Client: The target is pyridoxamine 5'-phosphate oxidase from Gammaproteobacteria.

Target sequence: MSEFYTPTQRKLQDEYNTRDLADHVAAAIVVDELADPHIEFIVARNMFFLSTVDENGFPSCSYKGGAPGFIRILNPNTLVFPNYDGNGMFMSQGNIAATSKVGLLFINFEVPQRIRLRGTAKLLHDGPMVESYPGALTVTEISIEKVWINCARYVHRMEPKGGLSSFLPREDGTYKIAPWKRIDVLQEGITKSERKEAEAIGLITLEEYAEMEALGEVK

Starting nanobody, numbered sequentially: EVQLVESGGGLVQPGGSLRLSCAASGRISIGLTMGWFRQAPGQEREFVALIFLADGFTDYSDSAKGRFTISRDNAKNTVYLQMNSLKPEDTGVYFCAASRTGLERPSYWGQGTQVTVSS

Here is the predicted structure of the unmutated complex.
């Protein structure tokens, strides 16, 4: 179905007498490729939310962070972003490999605005695009199907407190050791090189780690 | 509206080097991709190299790889093309180009600068 709305969404529009409004809104804001204002907004983001669907039909929502520019627009219907080192669960990547449909939400909290996007994704496991993102395990490539700007009426205005996460990969593709790997009682469970880095930074107790987390100081 | 002004073209012997510059002015933003195309006499413009201003991602044509390096100075809104090991086949007019959607269909062009590689 090439329509923006599903039959169930249409049924609700009829029940609440909003079908004509919904049609006018979609005609005004929903497009099937990126325009310059979308691109300017998206490229400036340092984070977004990724929605994927697993093989059982359950949605997943994941935070994706990076330095501004980590989302690349290759053409009006194609964007890419890196998949950095994580916790080994591969939730988003597994869902993409199995079901391919994705939703993205881009938000600016400082000047409230948001853009929603949906499309079909695939994973790039090697090659120049993956190599061009230091530290990336894979790259997600999205074929964009629909993009629209939503009303920002309920987006709370916020200011950033700090800079970018220090856990983003370095230019050489290496990563800062995760703080939980510095916990003294976990040292036998990590690699030799990780132990050396943890010892160089300084080991912490489980209690110290819990205190740092409670204060939002885990770095 | 973005204006692009190239400089650095000239005559060089085979094996030599040139550095092209492209100064951008107007509504410059992080979402801009800049790059270079070239046009030999009687030929269509062909892609040479691009750079994303936001994160510095670069891409090159096959003929440019290993010999040419594109770079940027965002403080000056300028991109550079360092061309090494020049060959007679590199002769042509080099155009700076820019777009927000990659350089498949550039939105802005400079006037071009002549590069001639001849003994």
């Amino acid at each position: 179905m090439s329509e923006f709305y599903t039959p169930t969404q249409r049924k609700l529009q009829d029940e609440y007498n909003t079908r004509d409004l919904a049609d006018h809104v979609a005609a005004a804001i929903v497009v099937d490729e990126l325009a310059d204002p979308h691109i300017e907004f998206i490229v400036a983001r340092n984070m977004f939310f990724l929605s994927t669907v697993d093989e059982n039909g359950f949605p997943s929502c994941s935070y994706k962070g990076g330095a501004p520019g980590f989302i690349r627009i290759l053409n009006p219907n194609t964007l890419v972003f890196p998949n950095y080192d994580g916790n080994g669960m591969f939730m988003s990547q597994g869902n993409i490999a199995a079901t391919s449909k994705v939703g993205l939400l881009f938000i600016n909290f400082e000047v409230p605005q948001r853009i929603r996007l949906r499309g079909t994704a695939k994973l790039l496991h090697d090659g120049p695009m993956v190599e061009s993102y230091p530290g990336a395990l894979t790259v997600t490539e999205i074929s964009i199907e629909k993009v629209w700007i939503n009303c920002a009426r309920y987006v709370h205005r916020m200011e950033p407190k700090g800079g970018l996460s220090s856990f983003l990969p370095r230019e050489d593709g290496t990563y800062k050791i995760a703080p939980w790997k510095r916990i003294d009682v976990l040292q036998e469970g990590i690699t030799k090189s990780e132990r050396k880095e943890a010892e160089a930074i300084g080991l912490i107790t489980l209690e110290e780690y819990a205190e740092m987390e409670a204060l939002g100081e885990v770095k | 509206e973005v204006q692009l002004v190239e400089s650095g073209g000239g005559l060089v012997q085979p094996g030599g080097s040139l550095r092209l510059s492209c100064a951008a002015s107007g509504r410059i933003s992080i979402g801009l991709t800049m790059g270079w195309f070239r046009q030999a006499p009687g030929q269509e413009r062909e892609f040479v190299a691009l750079i994303f201003l936001a994160d510095g991602f670069t891409d090159y044509s096959d003929s440019a790889k290993g010999r040419f390096t594109i770079s940027r100075d965002n403080a000056k809104n300028t991109v550079y093309l360092q061309m090494n090991s020049l060959k007679p086949e590199d002769t042509g007019v080099y155009f700076c180009a820019a777009s927000r959607t990659g350089l498949e269909r550039p939105s802005y062009w400079g006037q071009g600068t002549q590069v001639t590689v001849s003994s």

Consultant: All structures and outcomes here are computed predictions, with nothing measured experimentally.

Client: What does F52Y do? The binder's F52, in CDR2, rests against the target's R72.

Consultant: The mutant comes out far behind in the prediction, with no reliable binding pose. Tyrosine adds only a hydroxyl, so the tip of the ring may lack room or a hydrogen-bond partner.

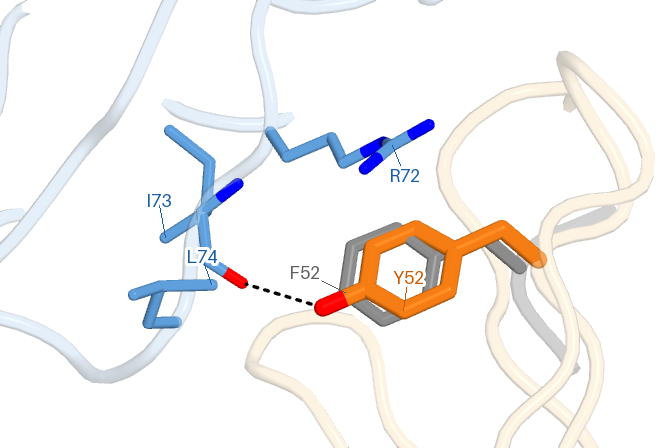
F52Y beside target R72, I73 and L74, with the old side chain gray, the new one orange and target residues blue. The close-ups each come from a single predicted structure, whose polar contacts are dashed; only those that persist from model to model count as bonds in the text.

Client: How about G31Y+F57T? G31, in CDR1, grazes the target's E40 and V43, while F57, in CDR2, lies against its R72, M129 and S132.

Consultant: This pair falls well behind the starting design, and its placement is uncertain. A ring at 31 could crowd the target helix, and threonine at 57 could leave a gap. This mutant cannot separate the two effects.

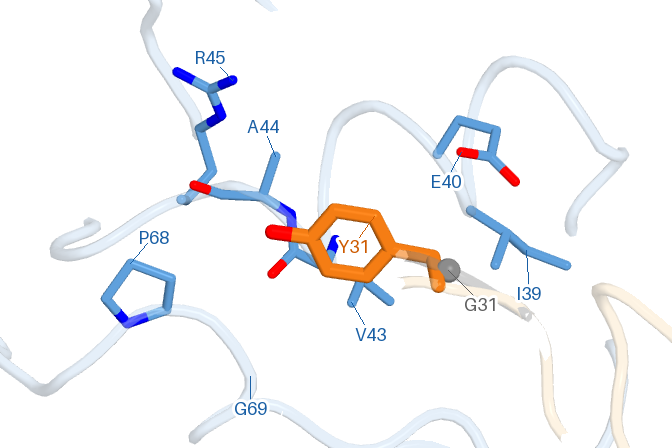
G31Y laid onto the earlier pose, near target I39, E40, V43 and A44.

Client: And E104Y? That CDR3 glutamate only brushes the target's N75.

Consultant: The prediction puts it far behind, without a dependable pose. So slight a contact doesn't explain the loss, though the glutamate might help shape its own loop.

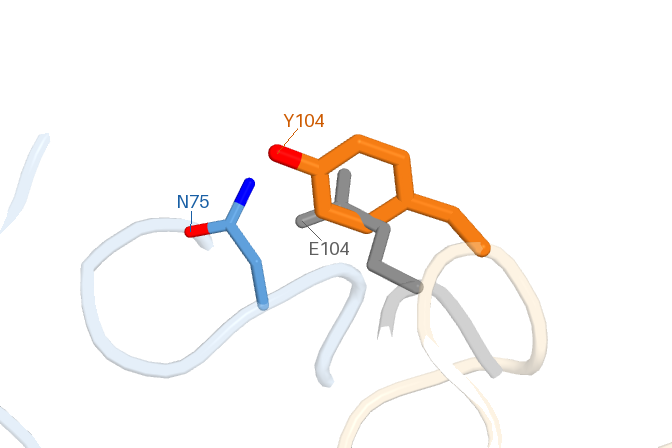
E104Y next to target N75.

Client: In CDR1, S29 hydrogen-bonds to the target's E40. What happens with S29R?

Consultant: It comes out far behind, and no convincing complex forms. Arginine can pair with glutamate, but it may be too long for a spot that serine's short hydroxyl already reaches.

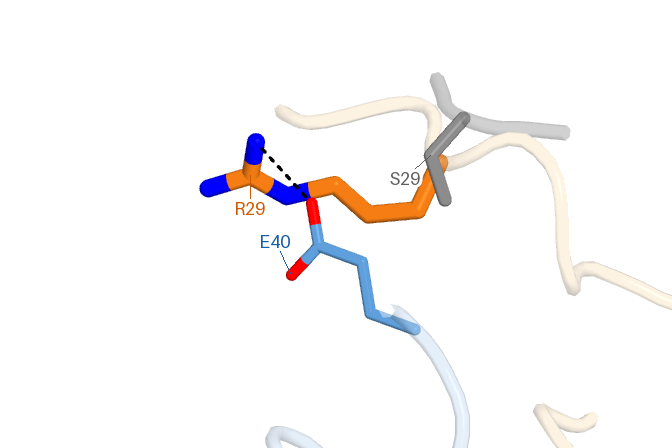
S29R next to target E40.

Client: What about F57Y, at the ring that meets the target's R72, M129 and S132?

Consultant: This mutant comes out ahead in the prediction and becomes the current lead. Tyrosine touches the same residues, so the contacts don't explain the gain. It keeps a flat face for arginine and methionine, and its hydroxyl may suit the partly polar surroundings.

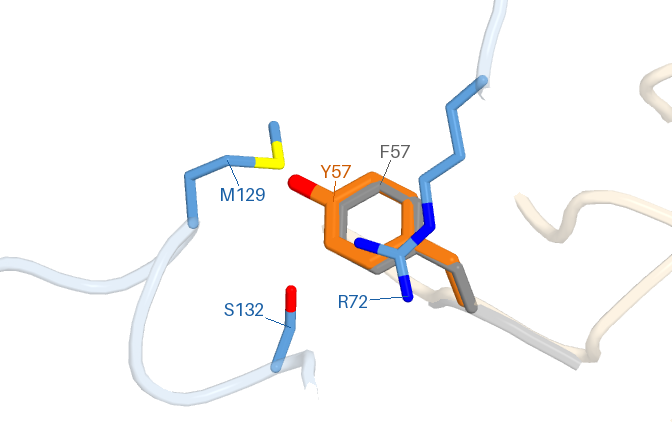
F57Y among target R72, M129 and S132.

Client: With Y57 in place, how does G102Y fare? This CDR3 glycine makes faint contact with the target's L74.

Consultant: It trails the current lead by a wide margin and has no trustworthy pose. Glycine may let the loop bend or approach the target in a way that a side chain obstructs.

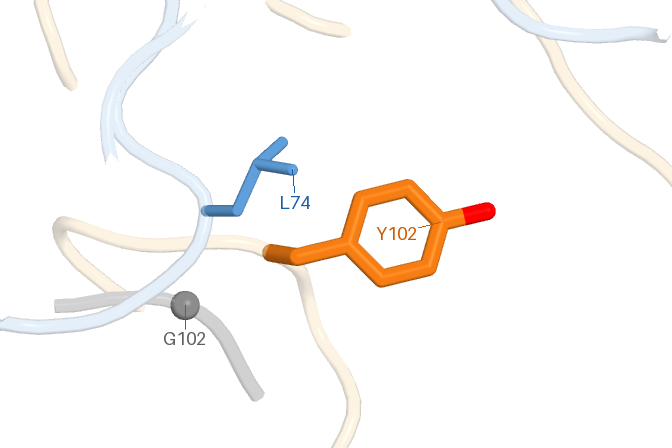
G102Y beside target L74.

Client: Suppose the edit is Y57T, replacing the tyrosine that covers the target's R72, M129 and S132?

Consultant: That lands far behind, with the binder's position unresolved. Threonine offers a hydroxyl but probably cannot span the patch as a ring does. It also means threonine at 57 is enough to account for the G31Y+F57T result, leaving G31Y unjudged.

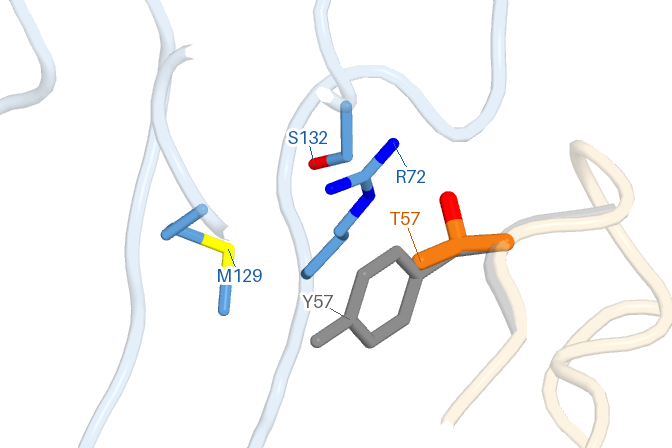
Y57T laid onto the earlier pose, with target R72, M129 and S132.

Client: What of Y57F+T101I? Y57 has those same partners, and T101, in CDR3, starts out against the target's I39 and P76.

Consultant: The prediction leaves this mutant far behind and gives no firm pose. Restoring F57 makes it the starting design plus T101I, and the start does dock, so suspicion falls on isoleucine. A wholly nonpolar, branched side chain may fit poorly near the target's acidic D36.

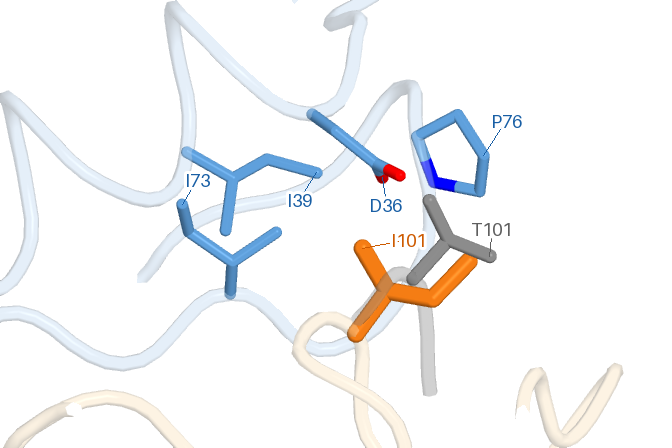
T101I near target D36, I39, I73 and P76.

Client: How does Y57W compare with tyrosine on the target's R72, M129 and S132?

Consultant: It comes out about level, so the current lead keeps Y57. Tryptophan retains those partners, reaches the target's L74 and hydrogen-bonds to S132. The site seems to accept a larger ring, but the extra contacts bring no clear predicted benefit.

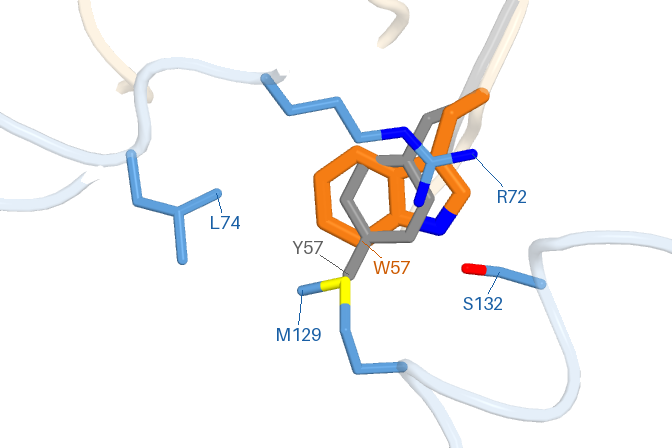
Y57W among target R72, L74, M129 and S132.

Client: And F52I+G102A? In the current lead, F52 presses on the target's R72 and I73, and G102 skims its L74.

Consultant: Together they come out far behind, with no credible docking. Isoleucine gives up the flat ring against arginine, while alanine may stiffen or crowd CDR3. Either could be responsible.

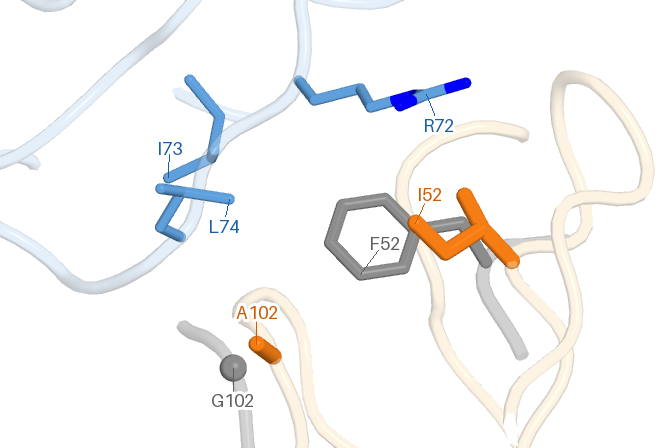
F52I+G102A beside target R72, I73 and L74.

Client: What does Y57K do in place of the ring on the target's R72, M129 and S132?

Consultant: It drops far behind in the prediction, and the pose is uncertain. Lysine brings a positive charge near R72, which may add repulsion. Since neutral threonine also falls behind while all three aromatics dock, losing the ring is the likelier common cause.

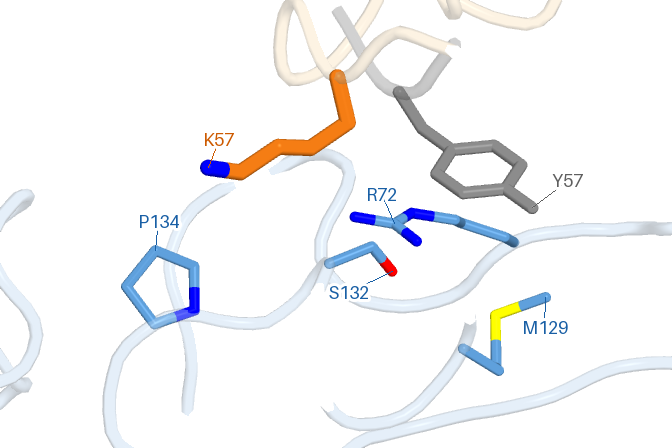
Y57K near target R72, M129, S132 and P134.

Client: How does S29R fare alongside Y57? The serine still hydrogen-bonds to the target's E40.

Consultant: Again it comes out far behind, lacking a reliable pose. The same result in both backgrounds suggests that fit matters more here than opposite charge.

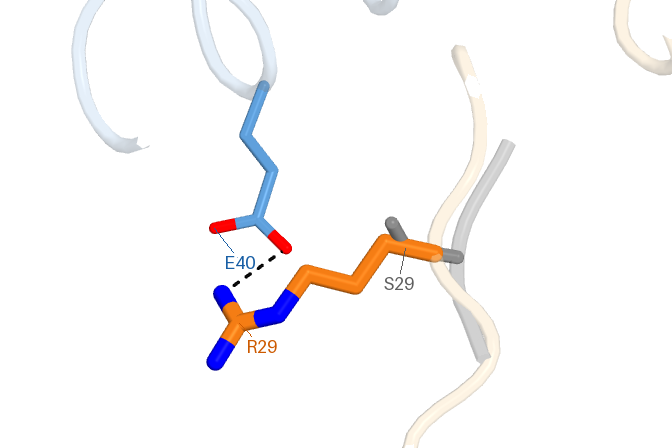
S29R and target E40.

Client: Its CDR1 neighbor I30 sits against the target's V43 and A44. What about I30F?

Consultant: The prediction has it roughly even with the current lead, which keeps I30. Phenylalanine holds both contacts and extends to the target's P68 and G69, while the binder's G102 gains a backbone-to-backbone hydrogen bond with target L74. There appears to be room for a bigger hydrophobic group, but little reward for it.

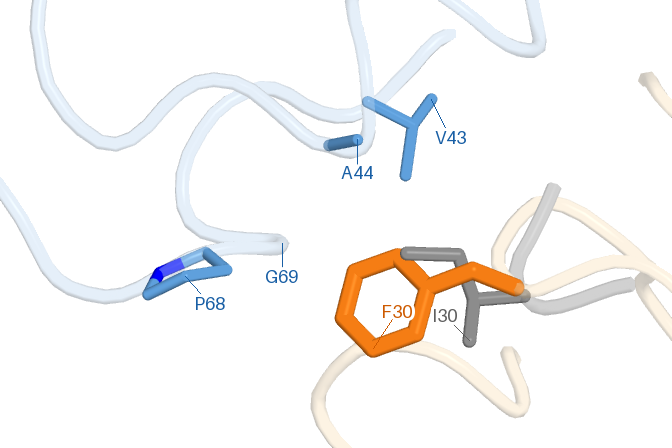
I30F among target V43, A44, P68 and G69.

Client: And I30L+G102D, changing the isoleucine on the target's V43 and A44 and the glycine just touching its L74?

Consultant: This mutant ends up far behind, with no settled pose. Aspartate is the likelier cause, since position 30 tolerates phenylalanine and every mutant replacing G102 fares badly. Neither edit appears alone, though, so that remains an inference.

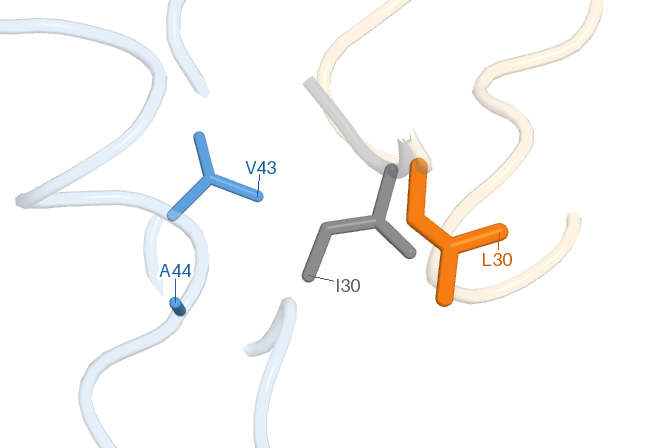
I30L laid onto the earlier pose, beside target V43 and A44.

Client: What happens with G31A? The glycine lightly touches the target's I39, E40 and V43.

Consultant: It comes out ahead, making F57Y+G31A the current lead. Alanine packs against all three residues, although the binder's I30 loses contact with target A44. The methyl group probably fills a small gap against the helix, and it may also steady CDR1.

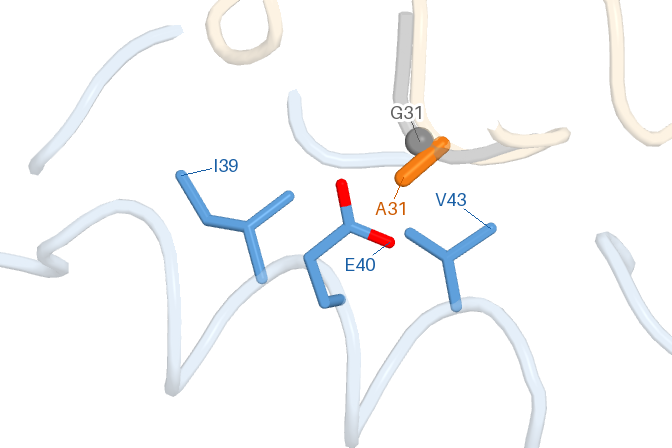
G31A against target I39, E40 and V43.

Client: On that background, what about A54G+T101K? A54, in CDR2, grazes the target's V43, P68 and G69, and T101 now rests on its N75 and P76.

Consultant: The pair comes out ahead in the prediction, and both edits join the current lead. K101 keeps the P76 contact, packs against the target's A35 and forms a salt bridge with its D36. G54 only brushes P68 and G69, while the binder's I30 gains packing with V43 and P68.

Lysine plausibly suits this spot by combining a flexible carbon chain with a charge that isoleucine lacks. Removing the methyl at 54 may also make room for I30. With no mutant separating them, neither edit can take the credit alone.

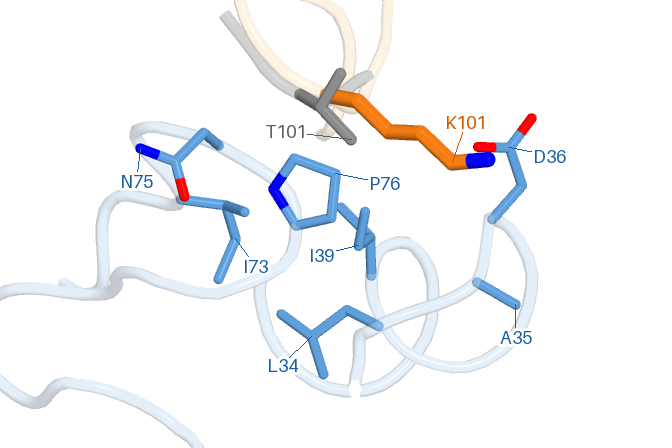
T101K near target A35, D36, N75 and P76.

Client: Which design is best overall?

Consultant: The one carrying G31A+A54G+F57Y+T101K. It comes out far ahead of the start, and its interface is predicted with confidence.

Final sequence: EVQLVESGGGLVQPGGSLRLSCAASGRISIALTMGWFRQAPGQEREFVALIFLGDGYTDYSDSAKGRFTISRDNAKNTVYLQMNSLKPEDTGVYFCAASRKGLERPSYWGQGTQVTVSS

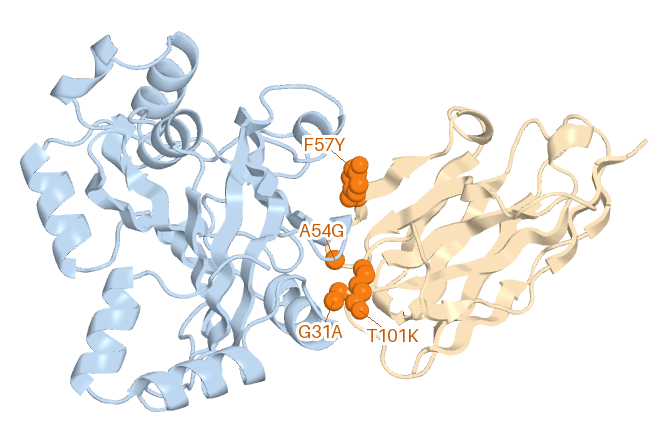
The whole final complex, with the target pale blue, the binder pale orange and side chains that differ from the start as orange spheres.

Client: So what does this target want from a binder?

Consultant: Along the target helix from D36 to V43, the predictions favor close packing and well-placed positive charge. In CDR1, that means serine at 29 to hydrogen-bond with E40, a hydrophobic residue at 30 against V43 and P68, and alanine at 31 against I39, E40 and V43. In CDR3, R100 forms salt bridges with the target's D36 and E40, and K101, favored together with G54, also pairs with D36.

Around the target's R72, the predictions favor aromatic rings from CDR2: phenylalanine at 52, and tyrosine or tryptophan at 57, reaching target M129 and S132. The binder's D55 adds a salt bridge to R72, though neither it nor R100 is varied here.

They disfavor arginine at 29, tyrosine at 52 or 104, threonine or lysine at 57, and probably isoleucine at 101. Glycine looks safest at 102. Light contact is no guarantee of spare room, and extra contacts do not always improve predicted binding.